The starting design is a nanobody (VHH) set against a DUF302 domain-containing protein from Hyellaceae. Its binding effects and structures are all computational predictions, with no experimental measurements behind them.

Target sequence: MNSSLKFFLPILAISLASYGMNLQDNGLVTLASPYSVKETSDRLSAMIDEKSLTLFARIDHSKNAQNADLELNPTELLIFGNPQVGTPLMNCSITTAIDLPQKILVYQDEDRQTQIAYNQPEYLKQRHNIQGCDQVLDKVHTALKGIAEAATK

Starting nanobody: QVQLQESGGGLVQAGGSLRLSCAASGNLSGVVLMGWYRQAPGKEREFVAGIFSDGVTFYADSVKGRFTISRDNAKNTVYLQMNSLKPEDTAVYYCAVDISSDDSSGLLKKYWGQGTQVTVSS

The predicted pose of the binder on its target:
């Protein structure tokens, strides 16, 4: 085996392995959408309203980047919630508030495929050591899954 | 800019059926969703059924299997077929449409009909 190839491979492998391990468990659920980022965000916004949730903000990161003369693939963040669900979670662990209200990210990936992503409720539970709120976490799980699936059909 | 006109409400015995219609007119470019809501006396308005512009439908749990939403694109009309009606279905039923917005907020613009009364007697 060529020794110069082994020099190159170990350096890259160390960097790639560290990067790859951080990406294997990032606490996100992802789901592909057959619609554009704007259409997917519009459909999610409609579903959030239909579920009697409040849409607090719709942030267009790619428009903000364009206004700063920077490039970013289409990327939008929907921030929404309901204090009937969020307050019990925060009472179980107040640090959960840093991850609330709930958010759904809509973005175009490197293959120009529209994706959505949101925080796994189990990620929130583990991160904040939430105990005694499994029924609320199940409601959050069901709502996020239902909104995402309905908007991407 | 968008006008919605509901029809088909009325009085019906429990177990009966009604079909609601909602005719939409005006600038209908950018429709995301058309749907039905209802409001019983003393209660908050609640979602009943919706249909996306591409025909995908969804329903509130309380009406699944009994109600069917459909659309006639040529007439810009959405329908709600209500079967196996119960006294709990008594409400004013509202048609609504969500329109995609180009303004800086990105928020949808929602238009409402005036409502049609459905009364289900036991």
């Amino acid at each position: 085996m060529n020794s110069s190839l082994k020099f190159f491979l170990p350096i890259l492998a160390i960097s790639l392995a560290s990067y790859g391990m951080n990406l294997q468990d990032n606490g996100l659920v992802t789901l592909a959408s057959p619609y554009s980022v704007k259409e997917t965000s519009d459909r999610l916004s409609a579903m959030i309203d239909e579920k009697s949730l409040t849409l607090f903000a719709r942030i267009d990161h790619s428009k903000n980047a364009q206004n700063a003369d920077l490039e970013l693939n289409p990327t939008e963040l929907l921030i929404f919630g309901n204090p009937q669900v969020g307050t019990p979670l925060m009472n179980c662990s107040i640090t959960t508030a840093i991850d609330l209200p709930q958010k759904i990210l809509v973005y175009q990936d490197e293959d120009r495929q529209t994706q959505i992503a949101y925080n796994q409720p189990e990620y929130l539970k583990q991160r904040h050591n939430i105990q005694g709120c499994d029924q609320v976490l199940d409601k959050v799980h069901t709502a996020l899954k239902g909104i995402a699936e309905a908007a991407t059909k | 800019q968008v006008q919605l006109q509901e029809s088909g409400g009325g009085l019906v015995q429990a177990g009966g059926s009604l079909r609601l219609s909602c005719a939409a007119s005006g600038n209908l470019s950018g429709v995301v969703l058309m749907g039905w809501y209802r409001q019983a006396p003393g209660k908050e308005r609640e979602f009943v059924a919706g249909i996306f512009s591409d025909g995908v439908t969804f329903y509130a749990d309380s009406v699944k299997g009994r109600f069917t939403i459909s659309r006639d694109n040529a007439k810009n009309t959405v329908y709600l077929q209500m079967n196996s009606l119960k006294p709990e279905d008594t409400a004013v039923y509202y048609c609504a449409v969500d329109i995609s917005s180009d303004d800086s907020s990105g928020l949808l613009k929602k238009y409402w009909g005036q409502g049609t009364q459905v009364t289900v007697s036991s």

Residues are numbered sequentially along each chain, not by an antibody scheme. The nanobody sits mainly on the target helix running from Lys38 to Glu50. From CDR1, Val32 rests on target Asp42 and Arg43, and Leu33 on Ala46 and Glu50. From CDR2, Phe52 lies against target Arg43 and Met47, while Asp54 bonds to Tyr35 and Arg43. Framework residues Tyr37 and Phe47 meet the helix around Glu50. CDR3 touches the helix too, and reaches a target strand at Leu55 and Arg58. Each variant is built on the working design, the best so far, and compared with it.

What does Val56Glu + Asp98Gly do to the starting design?

Result: The variant ranks far worse. Beforehand, Val56 in CDR2 leans on target Lys153, and Asp98 in CDR3 sits near the similarly charged target Glu50. Adding a charge at one site and removing a side chain at the other leaves no reliable pose, and the two effects cannot be separated.

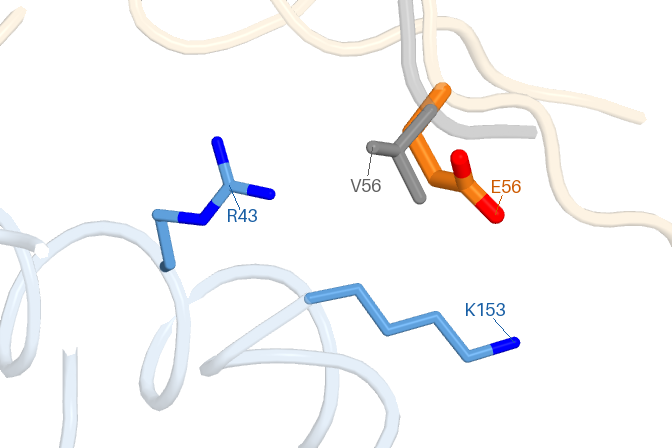
Val56Glu beside target Arg43 and Lys153, with the old side chain gray, the new one orange and target residues blue. Throughout, dashed lines are the polar contacts of just the one model drawn; the text counts only contacts that most of the models share.

How does Phe58Asp in CDR2 fare?

Result: Predicted affinity rises, and this becomes the working design. The ring's packing against target Met47 and Glu50 gives way to a carboxylate near the acidic Glu50, and binder Tyr37 loses its hydrogen bond to that residue. Binder Asp98 is no longer close to Glu50, which may ease some repulsion, but the contacts do not really explain the gain.

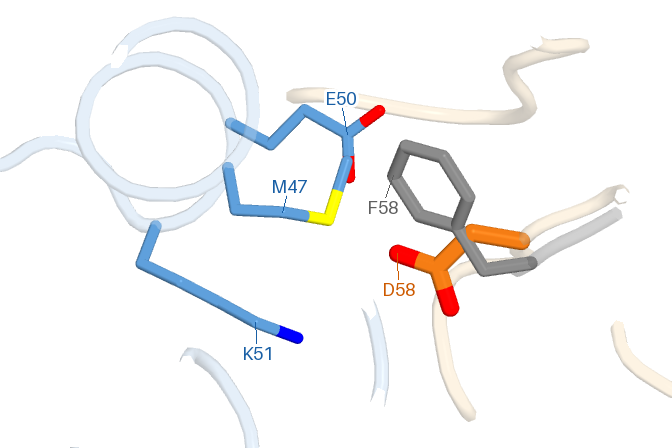
Phe58Asp with target Met47, Glu50 and Lys51.

What comes of Leu33Ile + Lys110Thr?

Result: It is far inferior by the score. Leu33 normally covers target Ala46 and Glu50, and Lys110 in CDR3 forms a salt bridge with target Asp49. Isoleucine moves the branch toward the backbone and threonine removes the charge. Either could matter, and the variant cannot be placed with confidence.

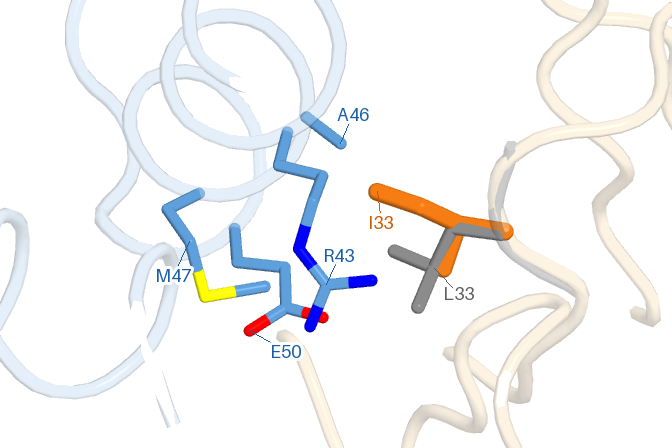
Leu33Ile, laid onto the earlier design's pose, with target Arg43, Ala46, Met47 and Glu50.

What happens with Leu108Val in CDR3?

Result: Predicted affinity falls. Leucine spans target Asp42, Ser45 and Ala46, whereas valine keeps the first two and misses Ala46. A shorter side chain that branches next to the backbone probably fits this patch of helix less well.

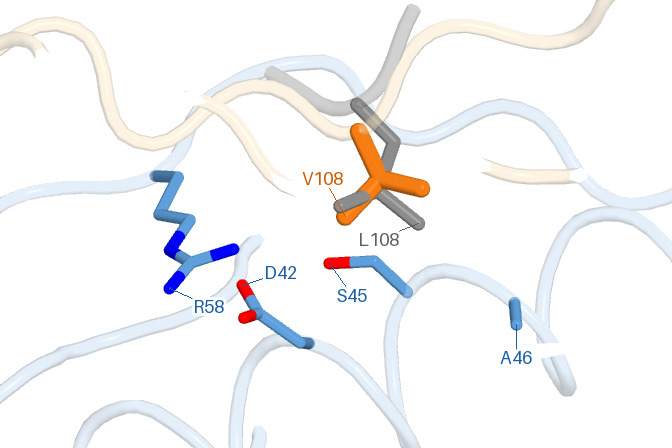
Leu108Val with target Asp42, Ser45, Ala46 and Arg58.

How does Leu33Asn + Lys110Arg compare?

Result: The pair is predicted to destabilize the complex greatly. No dependable pose emerges to show what replaces the Leu33 packing on target Ala46 and Glu50, or the Lys110 bridge to Asp49. Arginine keeps the charge but changes its geometry, and asparagine makes a nonpolar contact polar. Neither can be singled out.

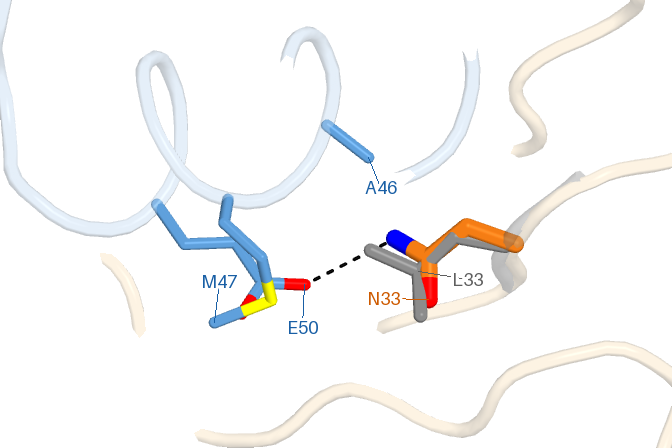
Leu33Asn with target Ala46, Met47 and Glu50.

What is the effect of Phe52Ile in CDR2?

Result: Predicted affinity decreases sharply. The phenyl ring lies against target Arg43 and Met47, both good partners for a flat aromatic face. Isoleucine stays hydrophobic but lacks that shape, which may be why its binding mode is uncertain.

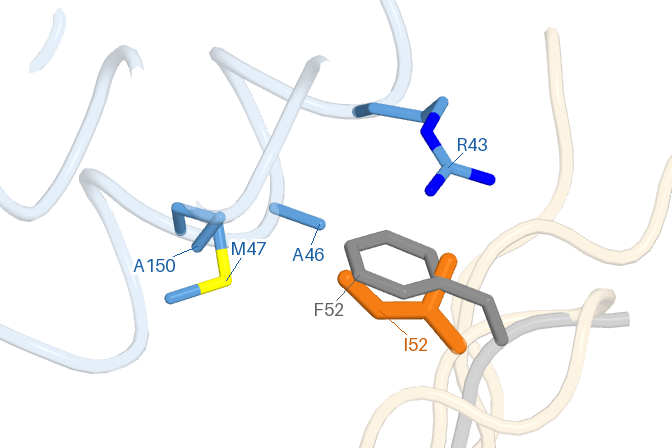
Phe52Ile with target Arg43, Ala46, Met47 and Ala150.

What about Ser105Asp in CDR3?

Result: The variant is superior by the score and is carried forward, so the working design now holds Asp58 and Asp105. Serine and aspartate alike only graze target Arg58. A longer-range attraction to that positive charge is plausible, but no new contact accounts for the improvement.

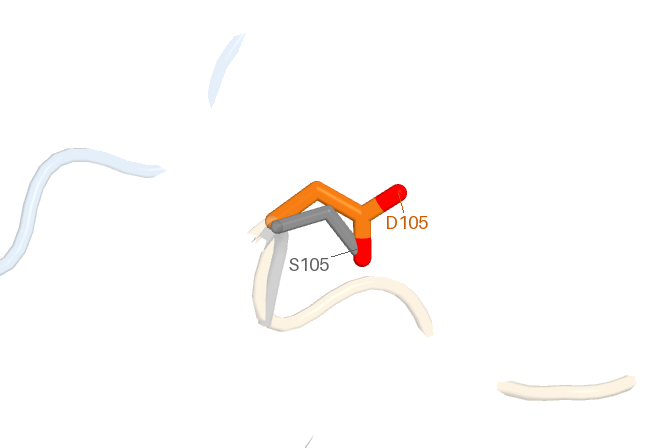
Ser105Asp, with no target residue near enough to be drawn.

How does Phe52Trp perform?

Result: It ranks much worse. Tryptophan keeps the contacts with target Arg43 and Met47 and adds Ala46, while binder Val32 loses touch with Arg43. The larger ring may crowd a site suited to phenylalanine, so being aromatic does not seem sufficient.

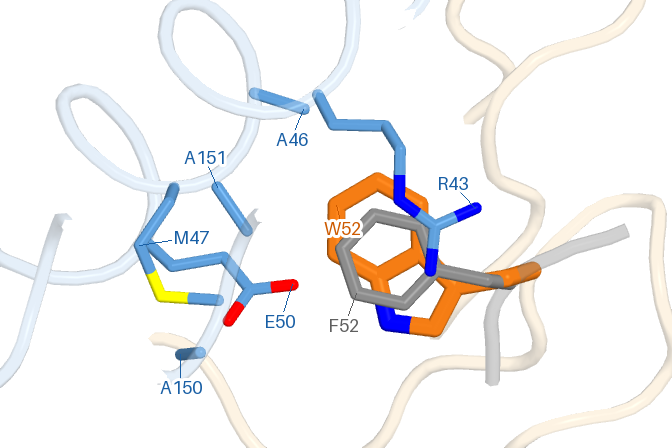
Phe52Trp with target Arg43, Ala46, Met47, Glu50, Ala150 and Ala151.

What follows from Leu33Trp + Leu108Asn?

Result: Predicted affinity is about unchanged, and the working design stays as it is. Trp33 retains the packing on target Ala46 and Glu50 and adds a hydrogen bond to Glu50, which binder Asp58 now also touches. Asn108 trades leucine's packing on target Asp42, Ser45 and Ala46 for a hydrogen bond to the Asp42 backbone. The substitutions may offset each other, or both may be neutral.

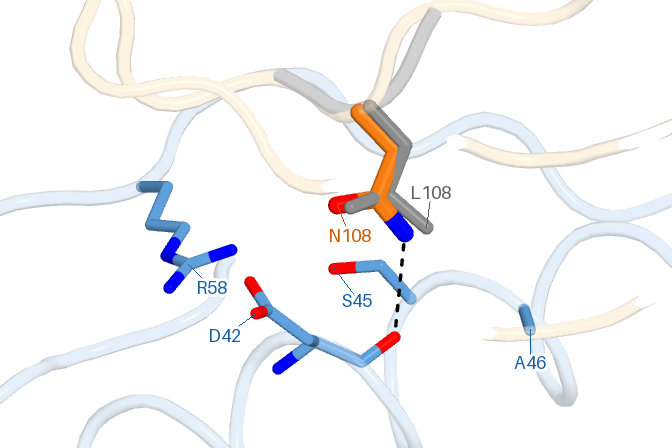
Leu108Asn with target Asp42, Ser45, Ala46 and Arg58.

What does Val56Asp do?

Result: Predicted affinity falls steeply. The residue gives up its contact with target Lys153 for a hydrogen bond to Tyr35 and a salt bridge with Arg43, while binder Ser101 loses its backbone hydrogen bond to target Lys38. Binder Asp54 already engages Tyr35 and Arg43, so a second acid may crowd it. That would also fit the earlier variant containing Glu56.

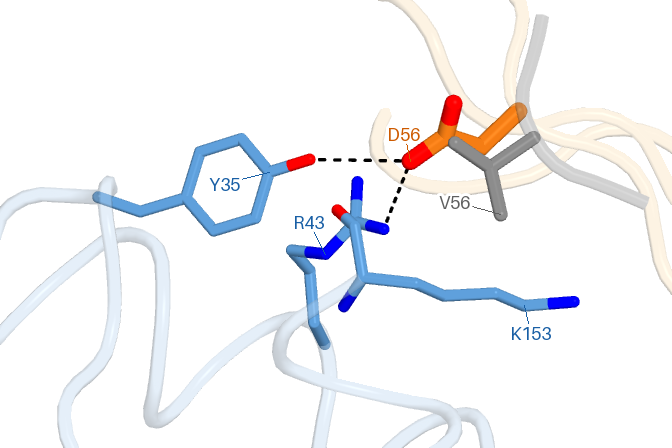
Val56Asp with target Tyr35, Arg43 and Lys153.

How does Asp54Glu + Gly106Ser turn out?

Result: This variant is inferior by the score. Glu54 preserves the hydrogen bond to target Tyr35 and the salt bridge with Arg43. In CDR3, Gly106 has a backbone hydrogen bond to target Arg58, which Ser106 merely brushes. Glycine may allow a loop shape that serine disfavors, though the longer acid could also contribute.

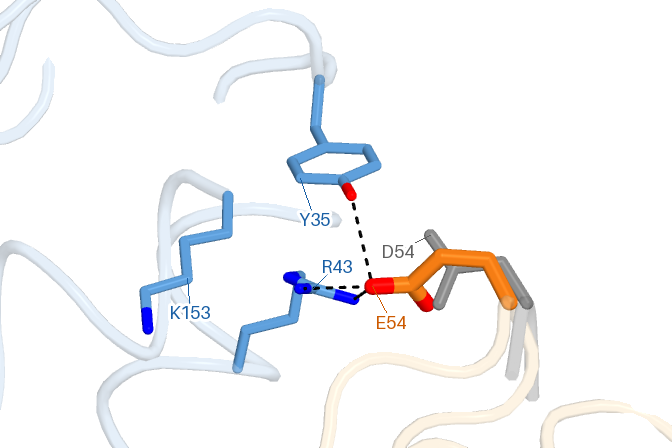
Asp54Glu with target Tyr35, Arg43 and Lys153.

What happens with Phe52Ala?

Result: The substitution is predicted to destabilize the complex severely, and the modelled placement is unreliable. A methyl group presumably cannot cover the surface of target Arg43 and Met47 that the ring occupies.

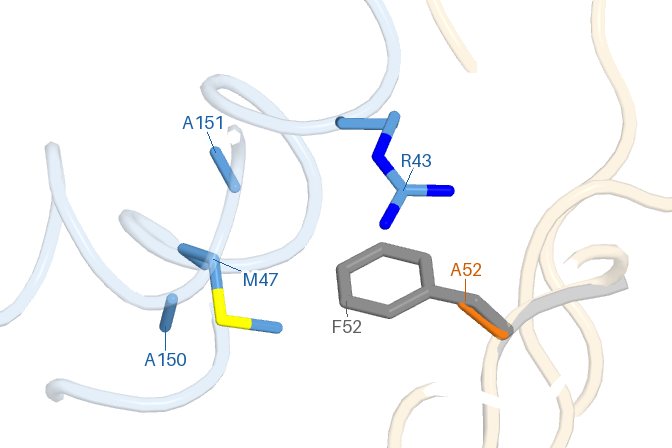
Phe52Ala, laid onto the earlier design's pose, with target Arg43, Met47, Ala150 and Ala151.

How does Phe52Leu + Asp105Tyr fare?

Result: It ranks far worse, with no trustworthy pose. Leucine replaces the ring over target Arg43 and Met47, and tyrosine replaces the acid near target Arg58. The other variants at position 52 make leucine a likely cause, but tyrosine is not tested alone.

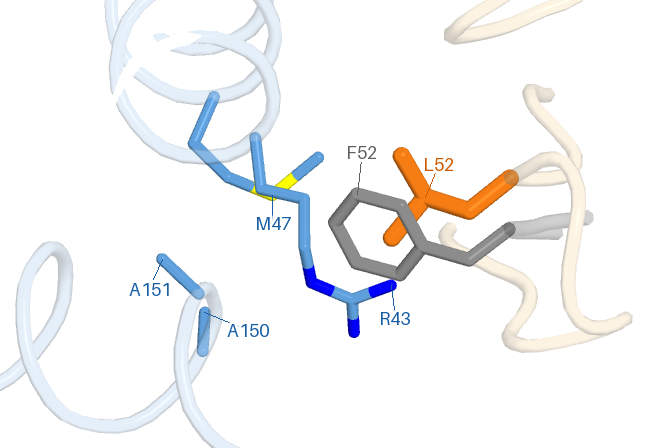
Phe52Leu with target Arg43, Met47, Ala150 and Ala151.

And Phe52Met?

Result: Predicted affinity decreases greatly. Methionine touches target Arg43 and Met47 just as phenylalanine does, so the contacts alone do not explain the drop. Taken together, the variants at this position suggest a need for both the size and the rigid, flat shape of a phenyl ring.

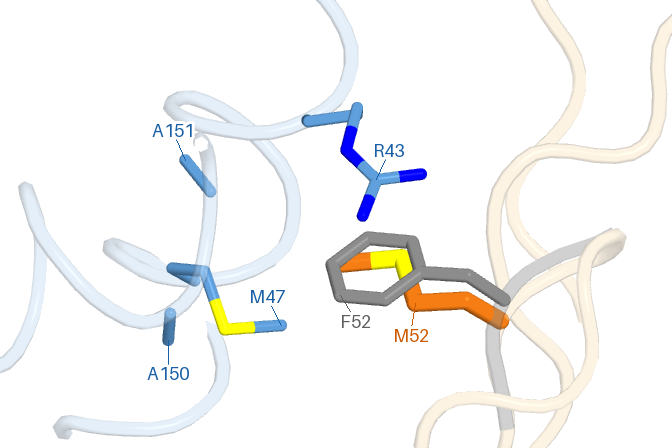
Phe52Met with target Arg43, Met47, Ala150 and Ala151.

What is the effect of Val32His in CDR1?

Result: The variant is greatly inferior by the score. Valine fits against target Asp42 and Arg43, whereas histidine yields no convincing arrangement of the complex. A bulkier, polar ring may be hard to accommodate so close to the helix.

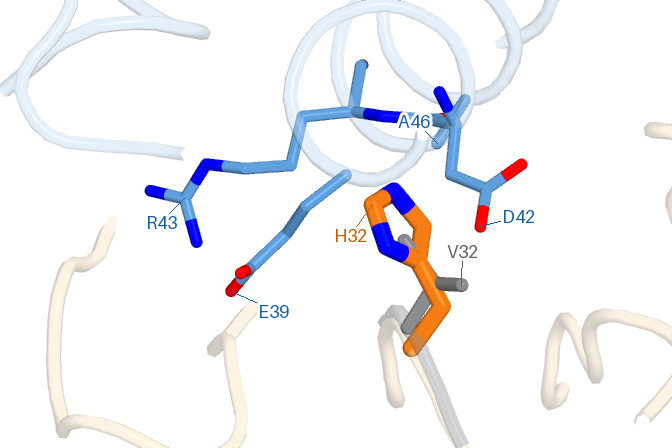
Val32His, laid onto the earlier design's pose, with target Glu39, Asp42, Arg43 and Ala46.

What comes of Ser100Arg in CDR3?

Result: Predicted affinity falls. Serine hydrogen-bonds to both target Lys38 and Asp42. Arginine packs against Asp42 and forms a salt bridge with it, but brings positive charge near Lys38. Elsewhere, binder Asp58 gains a salt bridge with target Lys153, while binder Asp54 loses its bond to Tyr35 and approaches the acidic Glu39. The Val32 contact with target Arg43 and the Ser101 bond to target Lys38 also go. A small hydroxyl seems better suited between opposite charges.

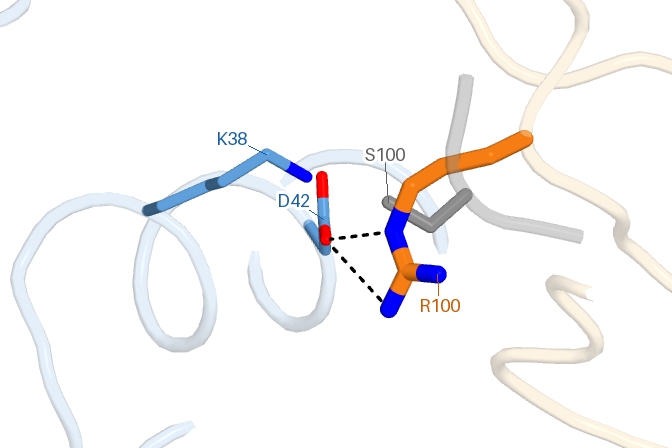
Ser100Arg with target Lys38 and Asp42.

How does Asp98Phe + Leu107Met in CDR3 compare?

Result: The pair is predicted to stabilize the complex and joins the working design. Asp98, by this stage near the acidic target Asp49, becomes a ring lying against Ala46 and Asp49. Met107 keeps leucine's contact with target Leu55 and extends to Ala57. Binder Val32, Leu33 and Ser100 lose contacts with target Arg43, Glu50 and Lys38, respectively. Less repulsion and added packing plausibly outweigh those losses, though neither substitution can be credited alone.

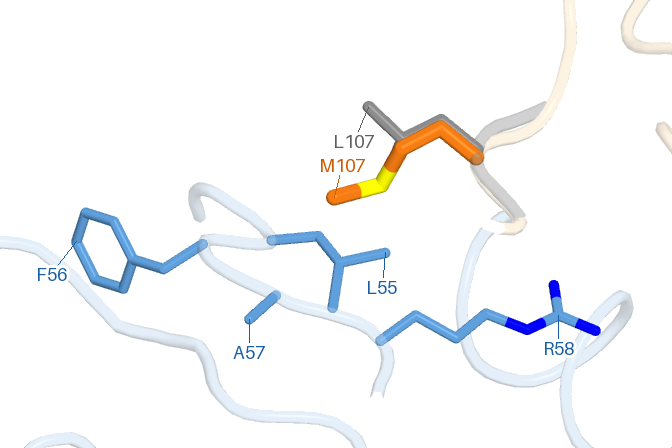
Leu107Met with target Leu55, Phe56, Ala57 and Arg58.

What does Leu108Ile do?

Result: It ranks worse. Isoleucine still touches target Asp42, Ser45 and Ala46, and binder Val32 regains Arg43, but binder Met107 loses target Ala57. Like valine, isoleucine branches next to the backbone, which may shift the loop. Leucine branches one carbon farther out, as does the asparagine in the variant that held level.

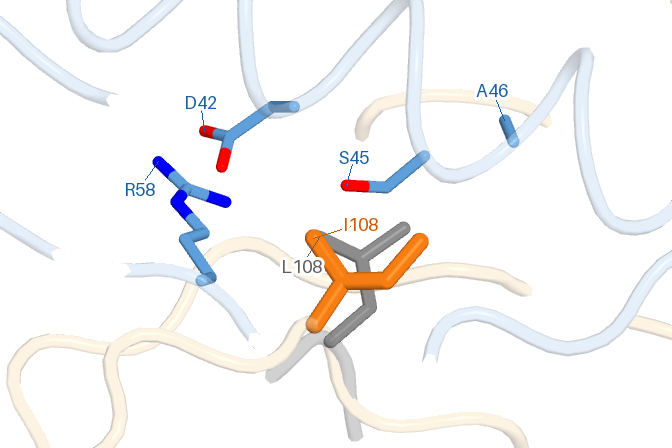
Leu108Ile with target Asp42, Ser45, Ala46 and Arg58.

The best design overall is Phe58Asp + Asp98Phe + Ser105Asp + Leu107Met. It ranks far better than the start, and its interface is predicted with confidence.

Final nanobody: QVQLQESGGGLVQAGGSLRLSCAASGNLSGVVLMGWYRQAPGKEREFVAGIFSDGVTDYADSVKGRFTISRDNAKNTVYLQMNSLKPEDTAVYYCAVFISSDDSDGMLKKYWGQGTQVTVSS

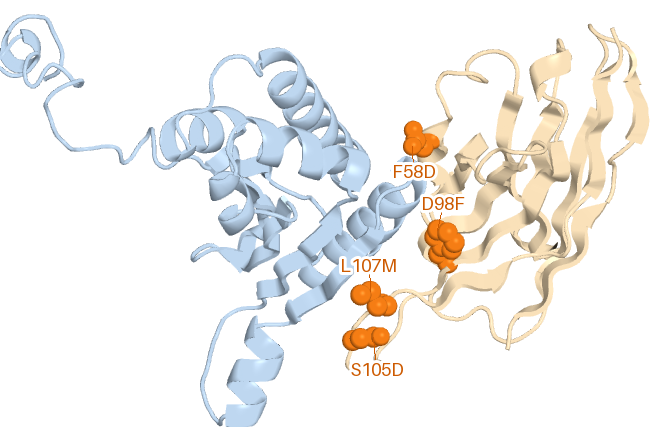
The whole final complex, with the target pale blue, the binder pale orange and side chains that differ from the start as orange spheres.

What does this target want from a binder?

The predictions favor close packing along the target helix. The clearest preference is for binder Phe52 over target Arg43 and Met47, where smaller, flexible and larger replacements all fare badly. They also favor compact Val32 against target Asp42, and Leu108 across Asp42, Ser45 and Ala46. As a pair, Phe98 on target Ala46 and Asp49 and Met107 on the strand at Leu55 and Ala57 are preferred. Leu33 stays on target Ala46, although tryptophan is tolerated there alongside Asn108.

Around this packing, the favored design keeps specific polar partners: Asp54 for target Tyr35 and Arg43, Ser100 for Asp42, Tyr37 and Lys110 for Asp49, and the Gly106 backbone for Arg58. The Ser101 backbone and Asp102 engage target Lys38, while Val56 and the Thr57 backbone meet Lys153. Aspartates at binder positions 58 and 105 are favored for reasons the contacts leave unclear.

The predictions argue against replacing Phe52, and against histidine at 32, aspartate at 56, arginine at 100, and valine or isoleucine at 108. Changing Leu33 and Lys110 together is also disfavored in both forms tried. A new salt bridge or extra contact does not reliably raise predicted affinity when neighboring interactions are lost with it.